Antibody variants against SpoIIID

The starting design was an antibody Fv that sat against a mostly helical patch of SpoIIID, a transcriptional regulator of sporulation in Bacillota. All the structures and binding effects we will discuss were computed by a model, and none was measured.

Target: MNDHIYQRVIDIARYIASTKATVRAAAEKFGVSKSTVHKDVTERLGAVHAGLYAEVQEVLQYNKEVRHLRGGDATRRKYKG

Starting design: VH: QVQLQESGPGLVKPSETLSLTCTVSGFSVKNANWHWVRQAPGKGLEWLGVIIKDGDAFYNTPFTSRLTISVDTSKNQFSLKLSSVTAADTAVYYCARESDTELDHWGQGTLVTVSS VL: EIVLTQSPDFQSVTPKEKVTITCRASQSVSKLLHWYQQKPDQSPKLLIKHATTLASGIPSRFSGSGSGTDFTLTINSLEAEDAATYYCQQMNEIPMTFGQGTKLEIK

The two are predicted to dock like this:
């Protein structure tokens, strides 16, 4: 019944953890909405895989901090020098 | 303060559906994740599944085709239905609340015997 | 599926002695390992959460240690009321699994 949701949650989480992808990038990669990705890697992931949840939350926090500074796009941080 | 109590029939015939309800008091059922765990006579603890705050349920692999966990927020209860039971499903069934990954409150357990 | 293996399966212990029970996980569970006490005809009771933290209301003679794959429950100065079966449980990932249990008897 929920094996489909479980597998999607794990796949999205592993993609974010390994690639440091944003929620938006993961949403595009997996063909789902940003709100679905966010729910998958917060409420759902925490319930089914707490270890991977901790890893993903670190990535999301970093991405949020980068976005605050300059919209979260690493190419915009290019420094001349 | 937080209390959980299992209820349901103690005897179920083979091939029928085992149906149990956990009544929660002192805490809103919508604010936690809730688990079912069982223990066959003289055996260890076996996790059956969880229902999470958003209403999704996740089941242990052997039970994915037979088990349904659901919540009724109006009665502050959550429930278990296990279809097509056999003698192997005879056990004490516990409901439990998840808090910060641990199971911090358990019901007293209810024995369900599967017998002709 | 993460298998938890407890040692010993059974131990008979004199009151006031120190008891050590181990739990080994087949793969890392970080600190997401919990200990429960179960007395005959009772539900399990949470003793130690997150490998090392005493649950509310649990006497200080109980302690837990470990991280990753190797975990220990220690009872300093065993009391008669500690006769029970003890289970470790991981909640790092589903399916959530329990160790096979360790039965302690007094005397």

Numbering runs sequentially along each chain, and antibody residues are marked VH or VL. In CDR-H2, VH D54 and D56 formed salt bridges to target R44, while VH I52 and F58 supplied nonpolar packing. CDR-L3 lay along target V48 to G51, hydrogen-bonding to the backbone, and VL L32 in CDR-L1 rested on target A50. This design was our first running best.

1. The first mutant combined VL N92→L and VL I94→Y in CDR-L3, and its predicted affinity was far lower. The asparagine had hydrogen-bonded to the backbone of target A50 and G51, and the isoleucine had packed against target Y6 and V48. The mutant could not be placed reliably, so crowding by the tyrosine was only a possible explanation.

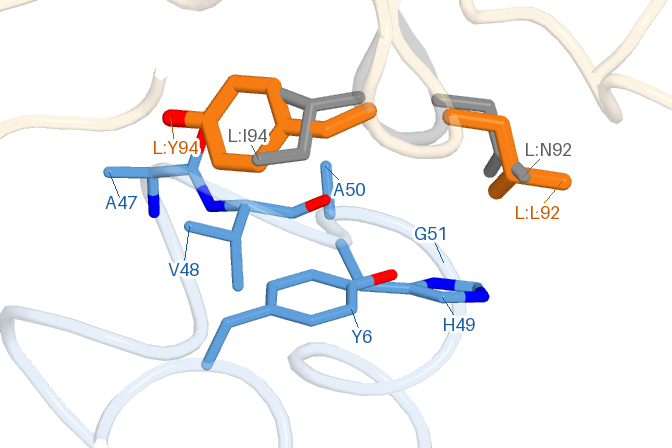
VL N92→L and I94→Y are overlaid on the earlier pose near target Y6 and A47 to G51, with old side chains gray, new ones orange and target residues blue. Dashes in these pictures mark polar contacts in a single prediction; some don't hold up in repeat predictions, and the text doesn't count them.

2. Next came VH F58→T with VL E93→G, a much poorer predicted binder. The phenylalanine had covered target N2, I5, Y6 and V48, and the glutamate had hydrogen-bonded to target H49. No dependable complex emerged, plausibly because both smaller residues gave up contact surface.

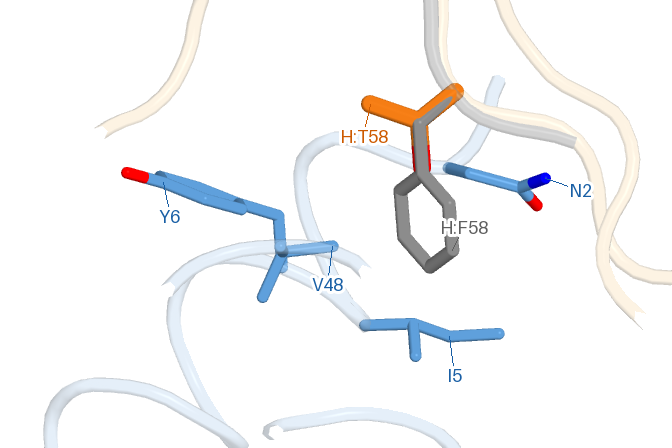
VH F58→T is overlaid on the earlier pose beside target N2, I5, Y6 and V48.

3. For VH F58→Y with VL N92→P, the predicted effect was strongly negative. The binding geometry was left uncertain. Tyrosine added a hydroxyl to a ring in largely nonpolar surroundings, while proline constrained a backbone that had bonded to target A50. Either could have been responsible.

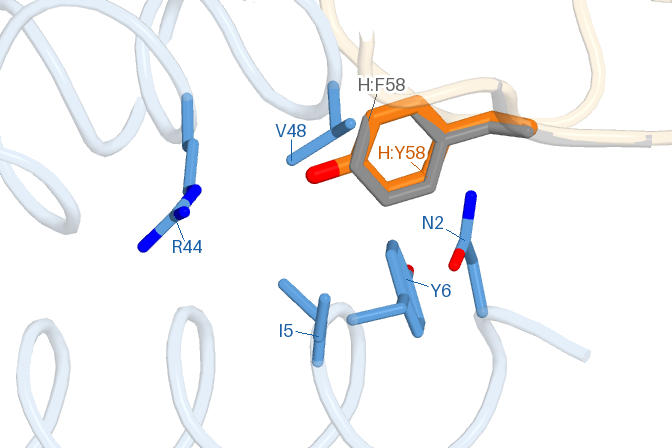
VH F58→Y is overlaid on the earlier pose near target I5, Y6, R44 and V48.

4. With VL L32→Y and VL N92→Y, predicted affinity was higher. VL Y32 rested on target A50, as the leucine had. VL Y92 kept the backbone bond to A50 and traded the hydrogen bond to target G51 for packing against H49 and G51. Broad rings may have covered this stretch better, although their separate contributions were unknown. Both entered the running best.

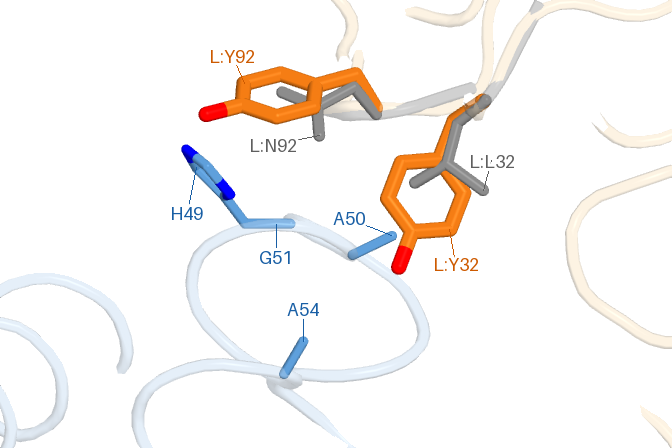
VL L32→Y and N92→Y appear with target H49, A50, G51 and A54.

5. VH D54→N with VL Y92→N was predicted to be very harmful. The aspartate had formed salt bridges with target K39 and R44, which a neutral amide could not replace, and the ring against target H49 was gone. The model found no convincing placement. Since the starting design had docked with VL N92, the lost charge was the likelier cause.

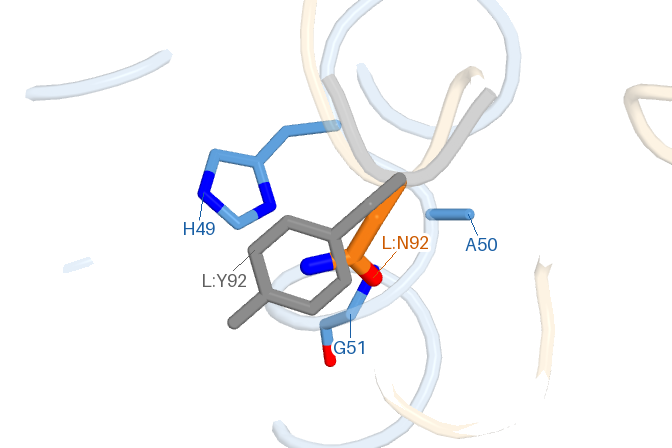
VL Y92→N is overlaid on the earlier pose beside target H49, A50 and G51.

6. The mutant carrying VH D54→E and VL I94→F was expected to be a far weaker binder. Yet the glutamate kept both salt bridges, and the phenylalanine kept the contacts with target Y6 and V48, so the contacts explained little. The longer acid did now press against target E43, a like charge, and either larger side chain may have fitted less well.

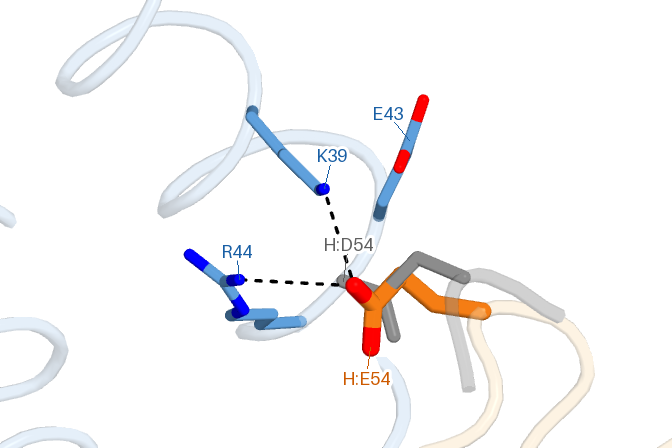
VH D54→E appears among target K39, E43 and R44.

7. Pairing VH I52→K with VL Y92→I gave much lower predicted affinity. VH I52 had lain against target R44 and A47, so a lysine there would have brought positive charge beside the arginine. The ring on target H49 and G51 was also removed. Without a reliable structure, both explanations remained inferences.

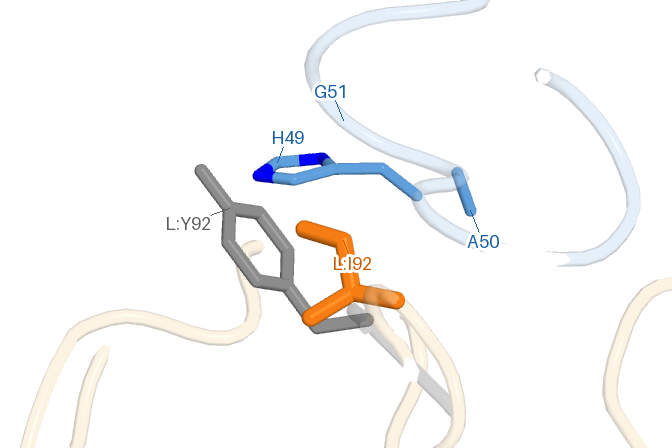
VL Y92→I is overlaid on the earlier pose near target H49, A50 and G51.

8. VH I52→E and VH D54→Y together had a large negative predicted effect. The glutamate touched target R44 without forming a salt bridge and no longer packed against A47. The tyrosine lay on target E43, with both of the aspartate's salt bridges gone. Nearby, VH F58 lost target I5 while VH Y59 gained target M1, suggesting that the loop had shifted.

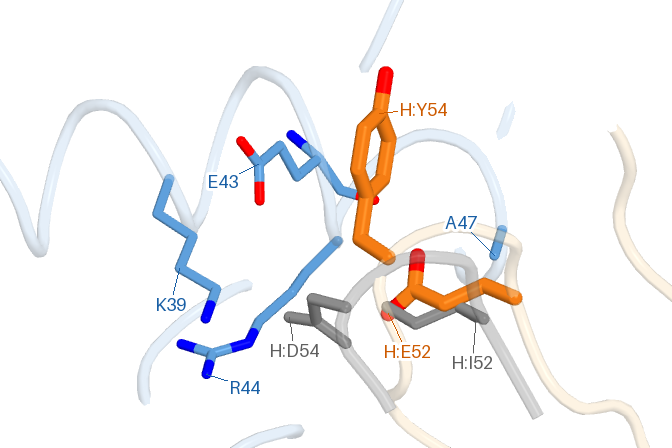
VH I52→E and D54→Y appear with target K39, E43, R44 and A47.

9. VH T101→L in CDR-H3, combined with VL Y92→L, made a poorer predicted binder. VH L101 settled against target A50, which the threonine had only grazed. VL L92 retained the backbone bond and the contact with target H49 but lost G51. The added packing apparently did not make up for the missing ring.

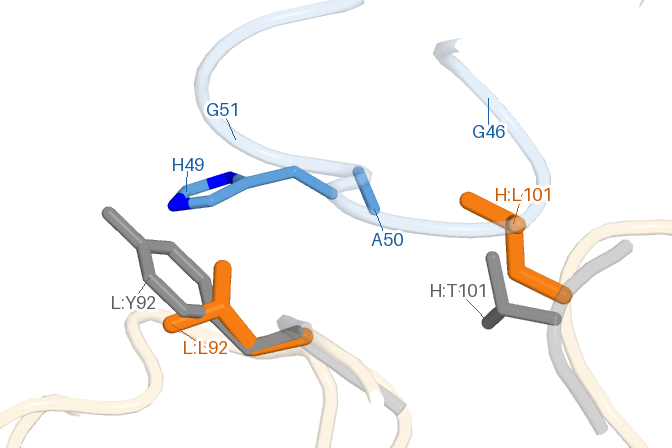
VL Y92→L and VH T101→L appear with target G46, H49, A50 and G51.

10. VL Y32→F with VL M91→G was predicted to be harmless, leaving affinity about the same. Phenylalanine still covered target A50, and the methionine had only brushed target A47 and A50. Neither the hydroxyl nor the methionine side chain seemed essential, but the running best stayed as it was.

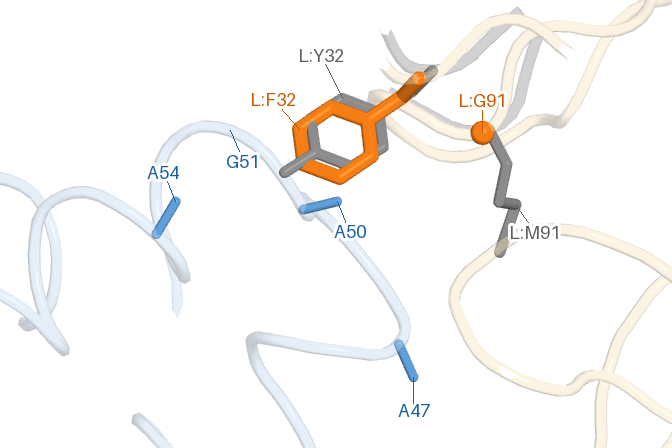
VL Y32→F and M91→G appear beside target A47, A50, G51 and A54.

11. VH D56→S with VL M96→F was predicted to be helpful. Serine made a hydrogen bond to target R44 in place of the salt bridge. In CDR-L3, the phenylalanine lightly touched target A47, whereas the methionine had made no lasting contact. These modest changes did not clearly explain the gain. Both replacements were carried into the running best.

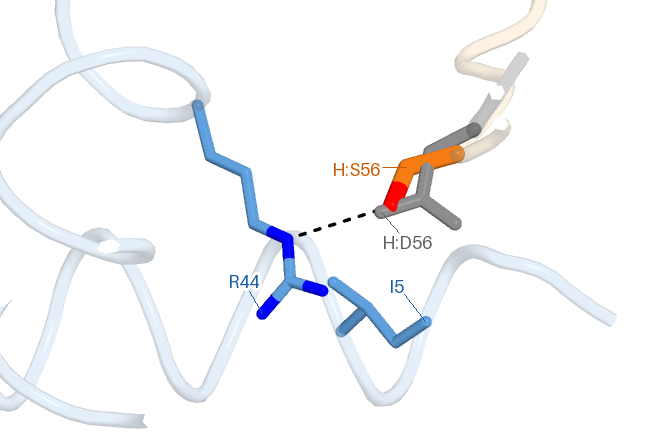
VH D56→S appears with target I5 and R44.

12. With VH D54→W and VL I94→Y, predicted affinity was far lower. In the running best, the aspartate had touched target K39 and paired with R44, while the isoleucine had fitted against target Y6 and V48. No trustworthy arrangement was found, perhaps because of the lost charge or the added bulk at either site.

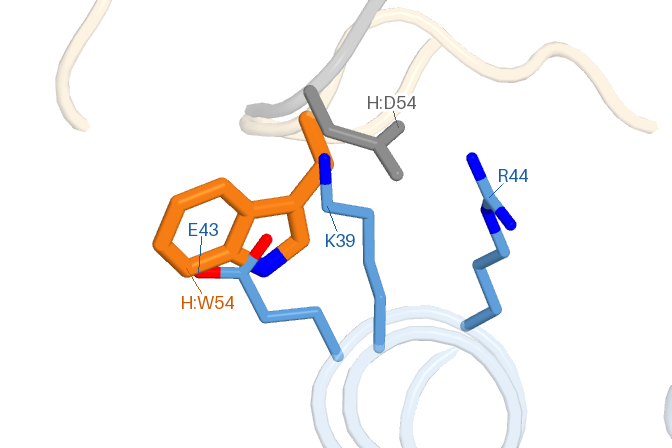
VH D54→W is overlaid on the earlier pose among target K39, E43 and R44.

13. VH F58→M with VL Y92→W was expected to give a much weaker binder. The original rings had met target I5, Y6, R44 and V48 on the VH side, and target H49 and G51 on the VL side. Although both replacements could offer nonpolar surface, the model could not settle on a complex, which suggested that shape mattered too.

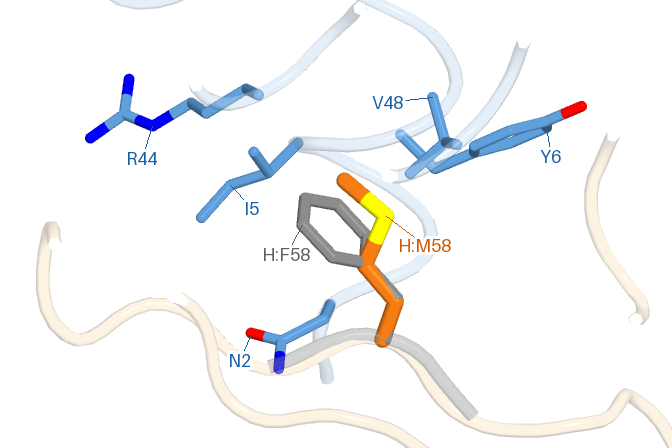
VH F58→M is overlaid on the earlier pose near target I5, Y6, R44 and V48.

14. The predicted effect of VH D54→L with VL I94→L was strongly negative. VL L94 preserved the isoleucine's packing and its backbone bond to target V48. VH L54 lay against target E43 and R44 but could make no salt bridge. That pointed toward the lost acid, though it did not clear the other replacement.

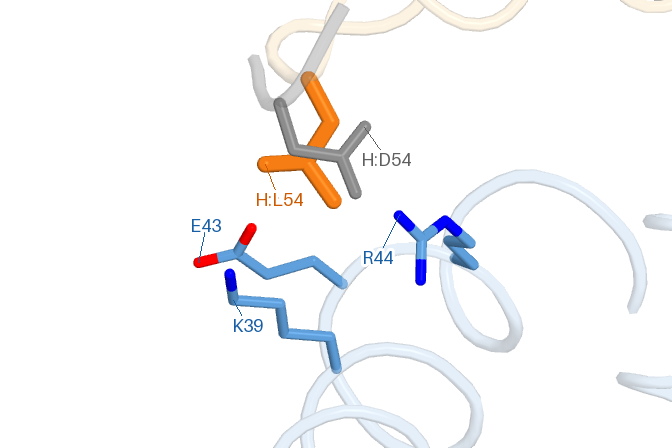
VH D54→L appears beside target K39, E43 and R44.

15. VH D54→S with VH D100→E produced a far poorer predicted binder. The serine touched target E43 and gave up K39 and R44. VH position 100, in CDR-H3, had no persistent target contact before or after, so this was our clearest hint that the VH D54 salt bridge mattered.

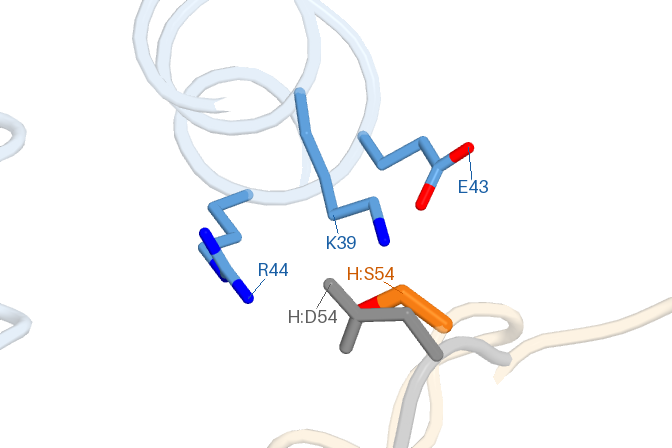
VH D54→S appears with target K39, E43 and R44.

16. VH S56→E with VH Y59→K, both in CDR-H2, gave higher predicted affinity. The glutamate restored a salt bridge to target R44 and packed against I5, despite approaching the like charge of target D3. The lysine, like the tyrosine before it, only skimmed target M1. Glutamate's reach, longer than that of aspartate or serine, may have supplied the gain, though it was not tested alone. Both replacements joined the running best.

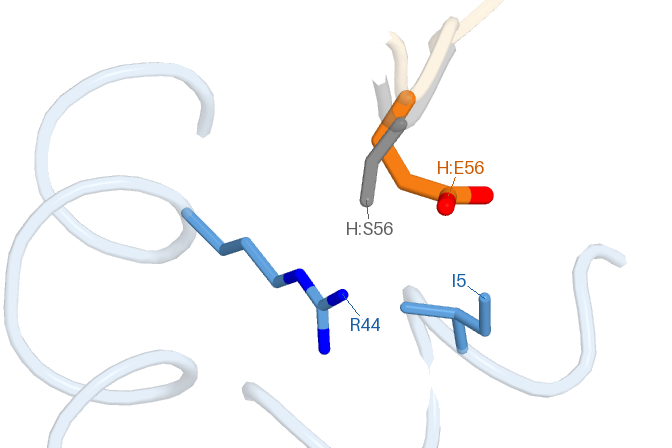
VH S56→E appears beside target I5 and R44.

That last mutant was the best overall, with a confidently modelled interface and far higher predicted affinity than the start. It differed from the starting design by VH D56→E and Y59→K, and by VL L32→Y, N92→Y and M96→F.

Final design: VH: QVQLQESGPGLVKPSETLSLTCTVSGFSVKNANWHWVRQAPGKGLEWLGVIIKDGEAFKNTPFTSRLTISVDTSKNQFSLKLSSVTAADTAVYYCARESDTELDHWGQGTLVTVSS VL: EIVLTQSPDFQSVTPKEKVTITCRASQSVSKYLHWYQQKPDQSPKLLIKHATTLASGIPSRFSGSGSGTDFTLTINSLEAEDAATYYCQQMYEIPFTFGQGTKLEIK

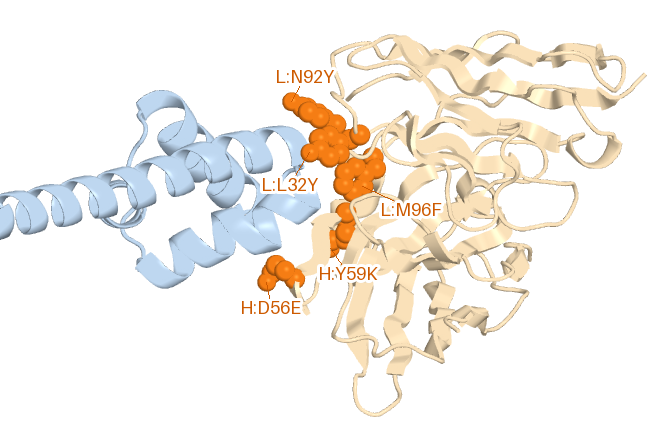
The whole final complex shows the target in pale blue and the binder in pale orange, with side chains that differ from the start as orange spheres.

So what did this target want? Around target R44, the predictions favored a short acid at VH 54, a longer one at VH 56 and nonpolar isoleucine at VH 52. Against target Y6 and V48, they favored phenylalanine at VH 58 and isoleucine at VL 94. Along target H49 to G51, they favored tyrosine at VL 92, an aromatic ring at VL 32 and a hydrogen-bonding glutamate at VL 93, with the backbone bonds from VL 92 and 94 intact.

The predictions argued against removing or lengthening the acid at VH 54, putting a charge at VH 52, or reshaping VH F58, VL Y92 or VL I94, even with similar residues. Because the replacements always came in pairs, each of these single-position preferences remained an inference.